# Recognition of RNA polymerase subunit sigma-24 by a helical minibinder

The target is RNA polymerase subunit sigma-24 from Candidatus Firestonebacteria, or possibly one domain of it. Its binding site is mostly helical, with charged and polar side chains beside a hydrophobic patch.

Target sequence: MEFNLVFEQDSDLLKGLKAGKQHYFNQLVFKYKDKIYNTAYRYLADYQEAQDITQECFVSVHKNIRKFREESSLSTWIFTITVNLCKNKLKSAEHRNHEKTLSIIEKALDVKDDRGNPAAFVEKKEFETRIQAELERLPVDMKEAVILRDIEQLSYEEISKILNIDLGTVKSRLHRARLQLHDALKGVI

Starting binder, 63 residues: MTFVEFRIEDTLETLREMNPDPTPEELEEAKAYAKFMVLRNLRALAGTKEEIEELERELRAVL

The two are predicted to dock like this:
Amino acid sequence: MEFNLVFEQDSDLLKGLKAGKQHYFNQLVFKYKDKIYNTAYRYLADYQEAQDITQECFVSVHKNIRKFREESSLSTWIFTITVNLCKNKLKSAEHRNHEKTLSIIEKALDVKDDRGNPAAFVEKKEFETRIQAELERLPVDMKEAVILRDIEQLSYEEISKILNIDLGTVKSRLHRARLQLHDALKGVI
Amino acid sequence: MTFVEFRIEDTLETLREMNPDPTPEELEEAKAYAKFMVLRNLRALAGTKEEIEELERELRAVL
Repeated sequence: MEFNLVFEQDSDLLKGLKAGKQHYFNQLVFKYKDKIYNTAYRYLADYQEAQDITQECFVSVHKNIRKFREESSLSTWIFTITVNLCKNKLKSAEHRNHEKTLSIIEKALDVKDDRGNPAAFVEKKEFETRIQAELERLPVDMKEAVILRDIEQLSYEEISKILNIDLGTVKSRLHRARLQLHDALKGVI
Repeated sequence: MTFVEFRIEDTLETLREMNPDPTPEELEEAKAYAKFMVLRNLRALAGTKEEIEELERELRAVL
């Protein structure tokens, strides 16, 4: 199963969006909301900021969909908007305090994963907290490669377009990020 | 090919491109990393409870 070969009905969705039909915009939000939120959360480690980025992303899509030129897929375009919003927010990251980061990790871990098994929930919460903490220690270039490839499952070509870097650079950043994460997580893996 | 198998192969392919002659330990570390990321990011990789349960089953099968 190749995830980059699963063709969604984005062509029909795109036609409806360009025609200004609210029903198709609602479908777009339903389809992408969780992916965009998760991407933003992994970049920012802040629950409120990730929610704000998600809203800003869809506002931008709504405003600009008529100008979207299909030189890339709709998915690639939406993720490009999301990534740019996140990177702009990170440029002010020196003003965030670490307590916000810890709070967001805890809230993300409170999601859906505790289906009636308290011991398993505690292990997952500690693990997700550890993963996000190690992501925060990566240089942004390496962090975003892991987020986009290993978490969001975008193709190397999509990531190359989103980040405006060549394919070899995507792969080298990803390799280094994976090594650093594996080394940092040895005791948990 | 299952999703877990795909993730393992993707990780190994990138490893070999950056290090053409990886040691057996480096190969096992890359596999462990791939399995780890699937296990701990189930929400991001799947959208429904059924998809999450299937991924967990696939992960166990690759042990």

All structures here, and all verdicts on whether binding grows, weakens or holds, come from computation rather than measurement. Each design makes substitutions in the running best, initially the starting binder.

## The two contact helices

The first design changes Thr11 to Glu, Arg43 to Leu and Leu45 to Ile, and is predicted to impair binding severely. Originally, Thr11 rests against target Arg178 and Leu45 against target Gln153, while Arg43 has no steady partner. The variant cannot be placed reliably, so its contacts offer no explanation.

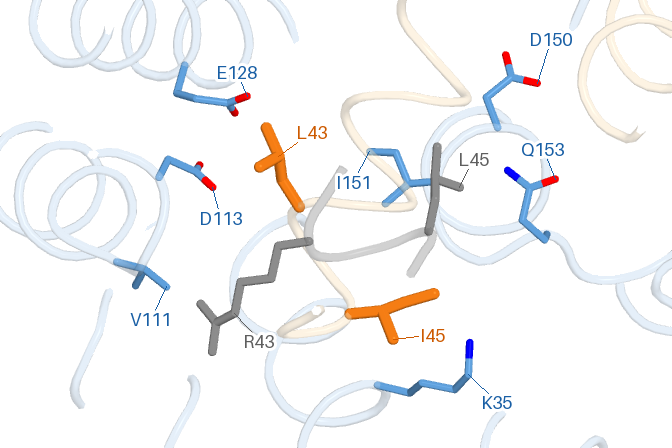
Arg43 to Leu and Leu45 to Ile, overlaid on the earlier pose near target Glu128, Ile151 and Gln153, with old side chains gray, new ones orange and target residues blue. Throughout, dashed lines are the polar contacts of just the one model drawn; the text follows the consensus of the predictions, so the two can differ.

Changing Phe6 to Trp, Met18 to Ile and Tyr33 to Thr is predicted to impair binding. On helix 2, Tyr33 reaches target Asp150, Arg178, Leu181 and His182; threonine keeps only Arg178 and His182, suggesting that it is too short. The binder shifts, with Trp6 losing target Phe3 and Ile18 losing target Lys171.

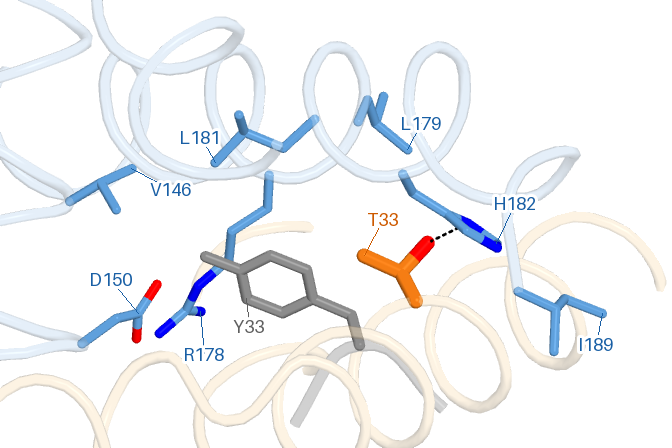
Tyr33 to Thr, beside target Asp150, Arg178 and His182.

Together, Met1 to Leu, Asp10 to Gln, Arg40 to His and Arg43 to Trp are predicted to impair binding greatly. No dependable pose emerges. Asp10, on helix 1, forms salt bridges with target Arg149 and Arg178, so neutralizing it is a plausible cause, though not an isolated one.

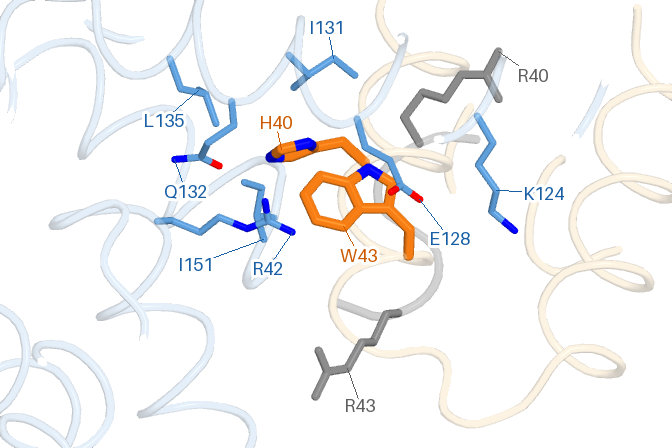
Arg40 to His and Arg43 to Trp, near target Lys124, Glu128 and Ile131.

The next design combines Ala32 to Leu, Phe36 to Arg, Arg40 to Ala and Ala44 to Leu, and is predicted to improve binding. Leu44 settles against target Asn38 and Ile151, which alanine only grazes, while Ala40 retains target Phe127 and Ile131. Arg36 keeps only target Ile189 from phenylalanine's hydrophobic partners, and Leu32 remains peripheral. Fuller packing and less charge beside the hydrophobic patch may explain the gain. All four helix 2 substitutions enter the running best.

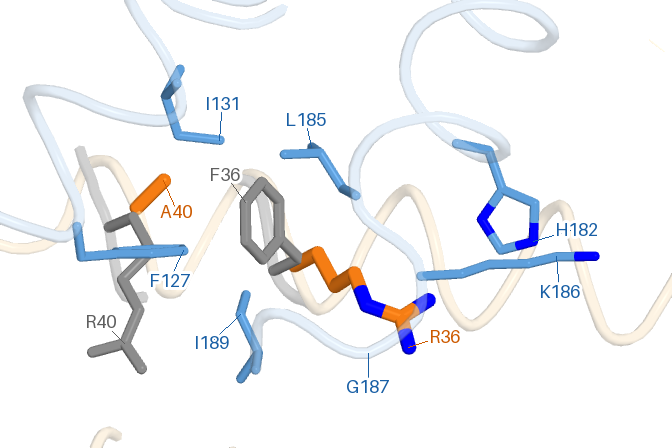
Phe36 to Arg and Arg40 to Ala, with target Phe127, Ile131 and Ile189.

## Around target Asp150 and Arg178

With Met18 to Gln, Ala40 to Phe, Asn41 to Tyr and Leu55 to Ile, the prediction is sharply impaired binding. In the running best, Asn41 hydrogen-bonds to target Arg42, and Met18 lies along target Lys171, Ser172 and His175. Disturbing either could matter, but the variant's placement is too uncertain to tell.

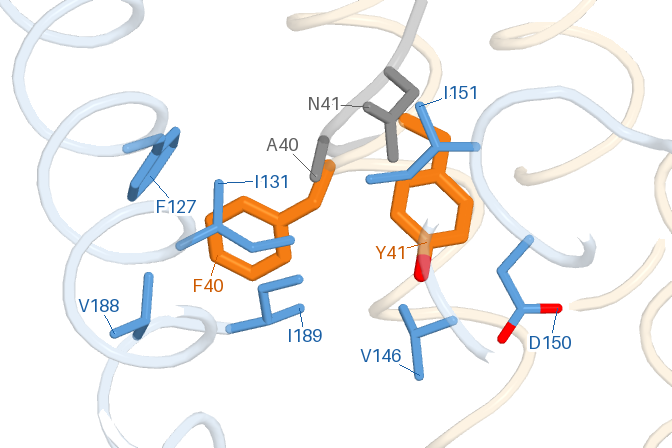
Ala40 to Phe and Asn41 to Tyr, near target Phe127, Asp150 and Ile151.

Changing Arg7 to Trp, Glu29 to His and Asn41 to Phe is predicted to impair binding greatly. The new rings all touch the target in a shifted pose, but Arg7's salt bridge to target Asp150 disappears, as do Glu29's to target Lys186 and Asn41's hydrogen bond. Packing seems a poor replacement for these polar interactions.

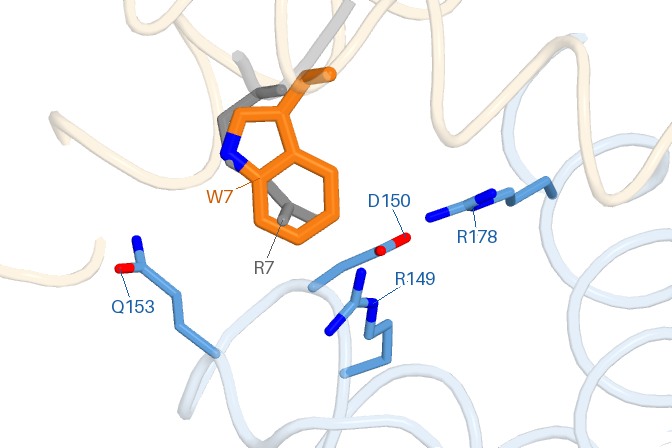
Arg7 to Trp, among target Arg149, Asp150 and Gln153.

Thr14 to Gly, Tyr33 to Trp and Leu63 to Trp are jointly predicted to impair binding severely. Without a credible pose, the reasons are conjectural. Glycine removes a side chain touching target Tyr156, Lys171 and His175 and may loosen helix 1, while tryptophan may be too broad for position 33.

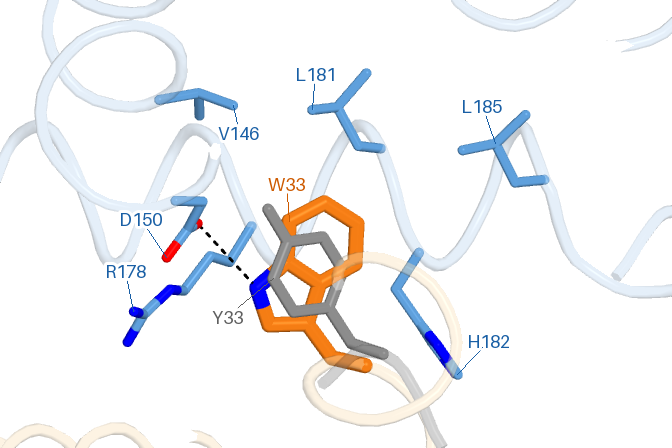
Tyr33 to Trp, beside target Arg178, Leu181 and His182.

A design carrying Arg7 to Tyr, Thr14 to Val and Asn41 to Met is predicted to impair binding by a wide margin. Tyr7 hydrogen-bonds to the backbone of target Arg149 and Asp150 but cannot form a salt bridge. The binder moves, and Val14 and Met41 lack their predecessors' hydrogen bonds. Lost polar pairing at positions 7 and 41 is again a possible cause.

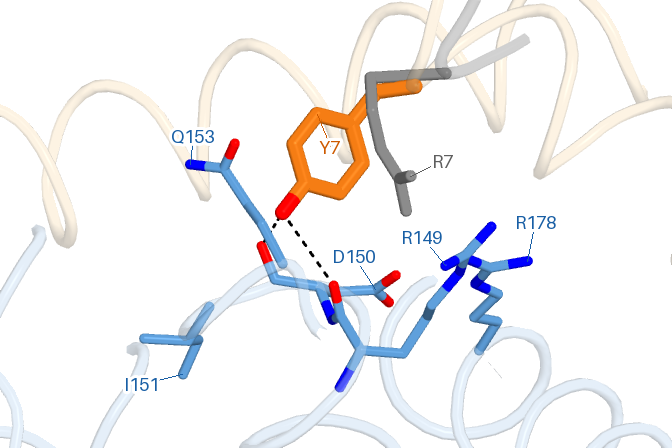
Arg7 to Tyr, next to target Arg149 and Asp150.

## The hydrophobic patch and its polar neighbors

Combining Thr11 to Tyr, Met18 to Leu, Met37 to Leu and Arg43 to Tyr is predicted to impair binding. Tyr43 exchanges arginine's polar links to target Asn38 and Glu128 for broad contact that includes target Phe127 and Ile131. As the binder repositions, however, Leu18 keeps only target His175, and Glu29 leaves target His182 and Lys186. These losses may outweigh the added packing.

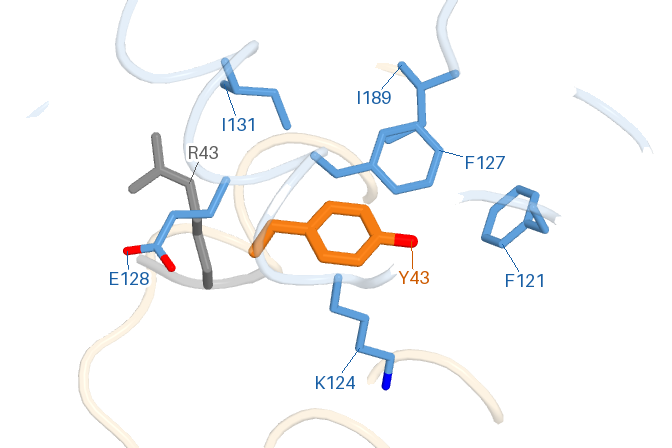
Arg43 to Tyr near target Lys124, Phe127 and Ile131, with the old binder overlaid on the new pose.

For Phe3 to Leu, Thr11 to Gln, Leu39 to Tyr and Asn41 to Val, binding is predicted to be greatly impaired. Leu3 only brushes target Gln153, and Val41 cannot hydrogen-bond to target Arg42, although positions 11 and 39 keep their partners. In the altered pose, the unchanged Arg7 loses its salt bridge to target Asp150, suggesting a cost beyond the substituted sites.

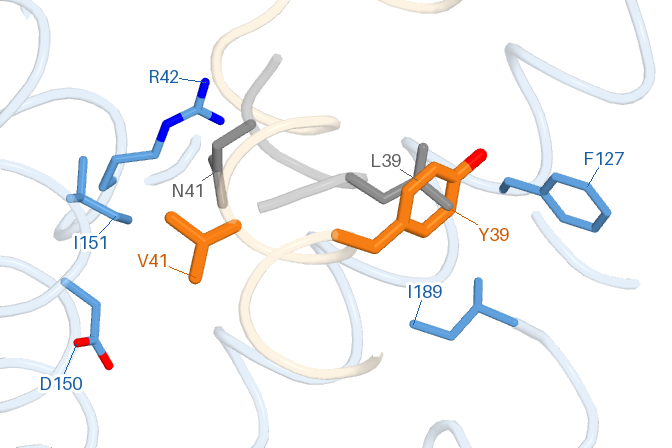
Asn41 to Val and Leu39 to Tyr, with target Arg42, Ile151 and Ile189.

Arg7 to Lys, Met18 to Arg, Glu29 to Asp and Leu32 to Gly are predicted to impair binding sharply. Lys7 preserves the salt bridge to target Asp150, but the shorter Asp29 no longer pairs with target Lys186, and Arg18 touches only target His175. The binder is displaced, and glycine may also weaken helix 2. Conserving charge at positions 7 and 29 is not enough in this combination.

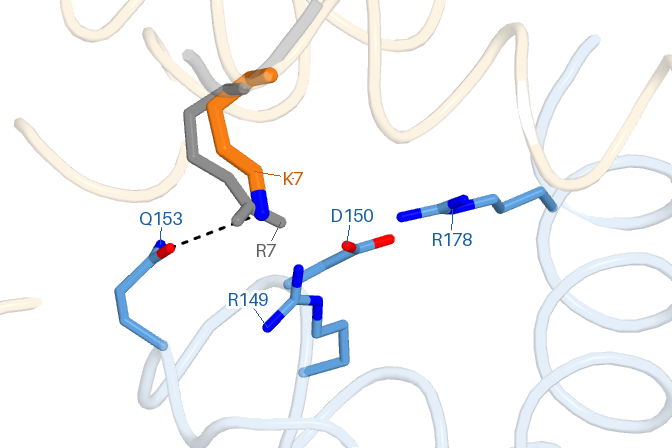
Arg7 to Lys, among target Arg149, Asp150 and Gln153.

Changing Thr11 to Trp, Arg36 to Trp and Leu63 to Met is predicted to impair binding severely. Beforehand, Thr11 meets target Arg178, while Arg36 and Leu63 both touch target Ile189. The variant has no trustworthy placement, leaving the cause unresolved.

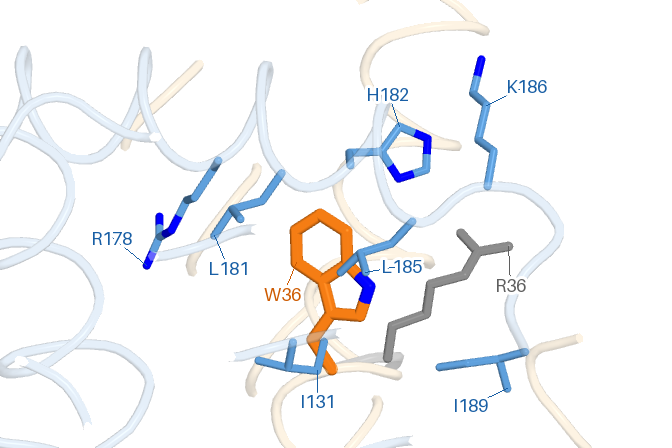
Arg36 to Trp, overlaid on the earlier pose near target His182, Leu185 and Ile189.

Together, Tyr33 to Met, Arg43 to Tyr and Leu45 to Arg are predicted to improve binding. In a shifted pose, flexible Met33 lies against target Arg178, Leu179 and His182, so tyrosine's hydrogen bond to target Asp150 appears dispensable. Tyr43 covers target Lys124, Phe127 and Ile131 and removes a positive charge formerly near target Arg42. In the loop, Arg45 meets target Ile151, whereas leucine only skims target Gln153.

A better nonpolar fit may be responsible, but Tyr43 also occurs in an earlier, unfavorable design and cannot take sole credit. All three substitutions join the running best.

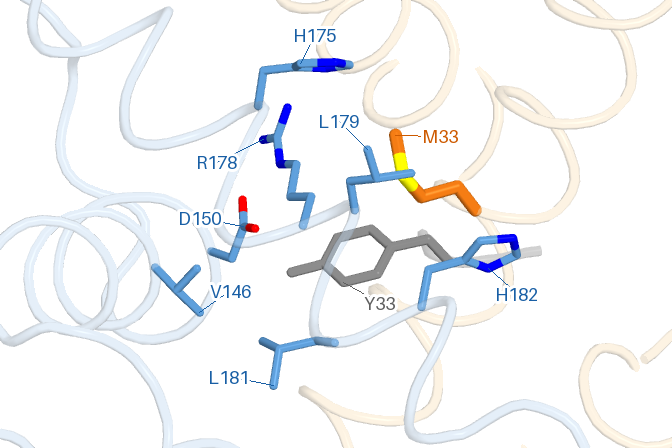
Tyr33 to Met, beside target Arg178, Leu179 and His182.

## Along the target's C-terminal helix

A design with Asp10 to Glu, Arg36 to Tyr, Tyr43 to Trp and Glu56 to Gln is predicted to impair binding greatly. Glu10 retains aspartate's salt bridges. Tyr36 keeps the packing that arginine now has but lacks its hydrogen bond to target His182. Trp43 loses target Ile131, and Gln56, on helix 3, trades a salt bridge with target Lys124 for a hydrogen bond to target Glu123. Several modest losses may add up.

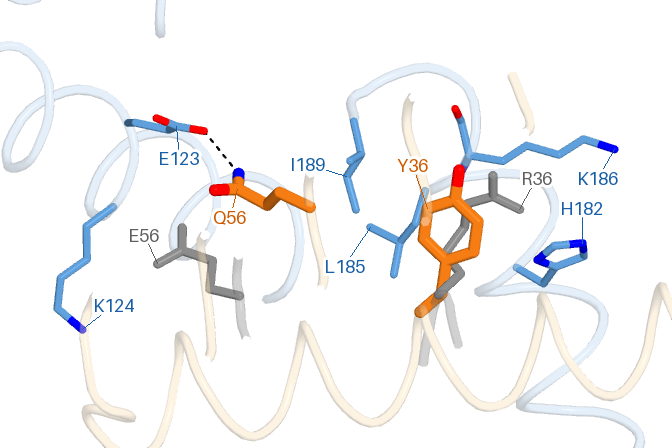
Arg36 to Tyr and Glu56 to Gln, with target Glu123, Lys124 and His182.

Thr11 to Asn, Thr14 to Tyr and Met37 to Val are predicted to impair binding. A hydrogen bond to target Arg178 passes from position 14 to position 11, while the shorter Val37 loses target Leu181. Binder Glu13 also loses its salt bridge to target Lys171, which may contribute.

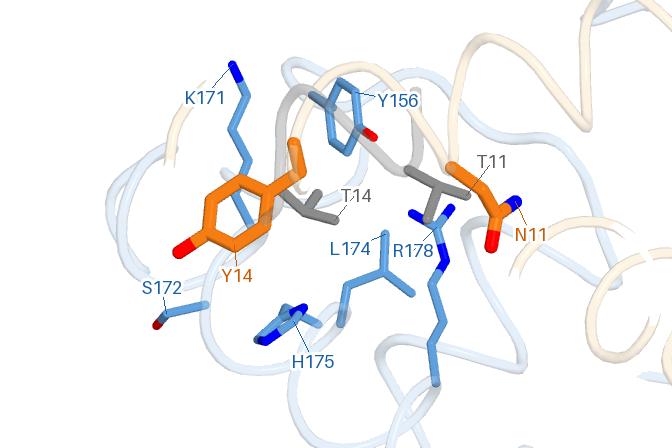
Thr14 to Tyr and Thr11 to Asn, near target Lys171, His175 and Arg178.

Combining Thr14 to Leu, Arg36 to Trp, Ala40 to Trp and Ala46 to Thr is predicted to leave binding about unchanged. Trp36 keeps only target Ile189, but Trp40 takes over target His182, Leu185 and Lys186, perhaps compensating. Leu14 gives up a hydrogen bond and gains target Leu174, and position 46 moves from target Asn38 to Asp34. These substitutions are not carried forward.

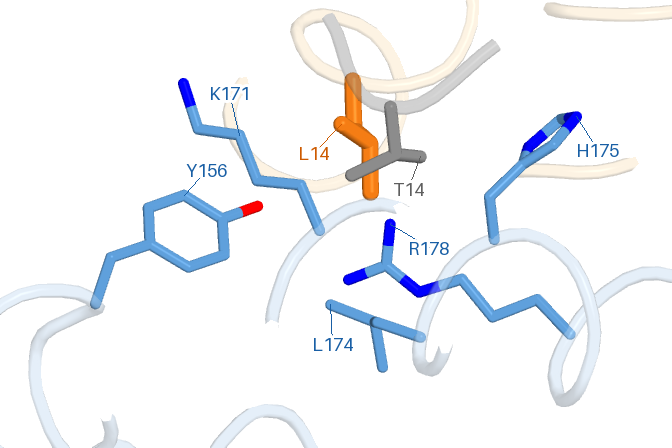
Thr14 to Leu, beside target Lys171, Leu174 and His175.

## The interface as a whole

The best design overall carries Leu32, Met33, Arg36, Ala40, Tyr43, Leu44 and Arg45, which together are predicted to improve binding greatly over the start.

Final sequence: MTFVEFRIEDTLETLREMNPDPTPEELEEAKLMAKRMVLANLYLRAGTKEEIEELERELRAVL

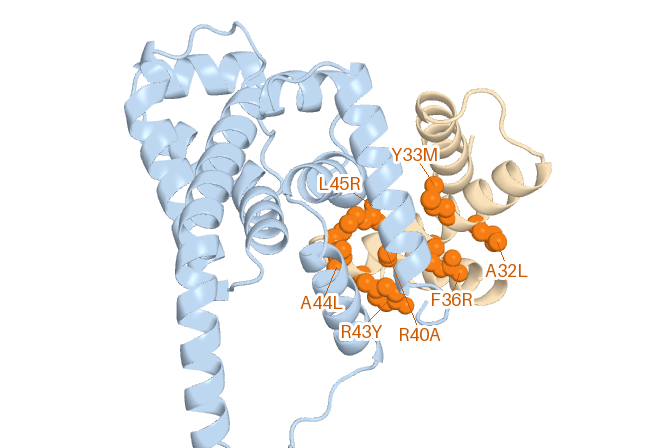
The whole final complex, with the target pale blue, the binder pale orange and side chains that differ from the start as orange spheres.

The predictions favor charge pairing along binder helix 1: Arg7 with target Asp150, Asp10 with target Arg149 and Arg178, and Glu13 with target Lys171. Further along, Met18 supplies a flexible contact with target Ser172 and His175.

On helix 2, they favor methionines at positions 33 and 37 beside target Arg178, with Tyr43 and Leu44 covering the patch formed by target Phe127, Ile131 and Ile151. Polar side chains frame this packing: Glu29 pairs with target Lys186, Arg36 hydrogen-bonds to target His182, and Asn41 to the backbone of target Asp150. Helix 3 adds Glu56 opposite target Lys124. Positions 14, 36 and 40 accept bulky nonpolar residues in at least one combination.

The predictions disfavor designs that put glycine in a contact helix, place threonine or tryptophan at position 33, enlarge Thr11, or replace Arg7, Asp10, Met18, Glu29 or Asn41. Because every substitution comes with others, these are preferences among combinations, and the share of any single residue remains an inference.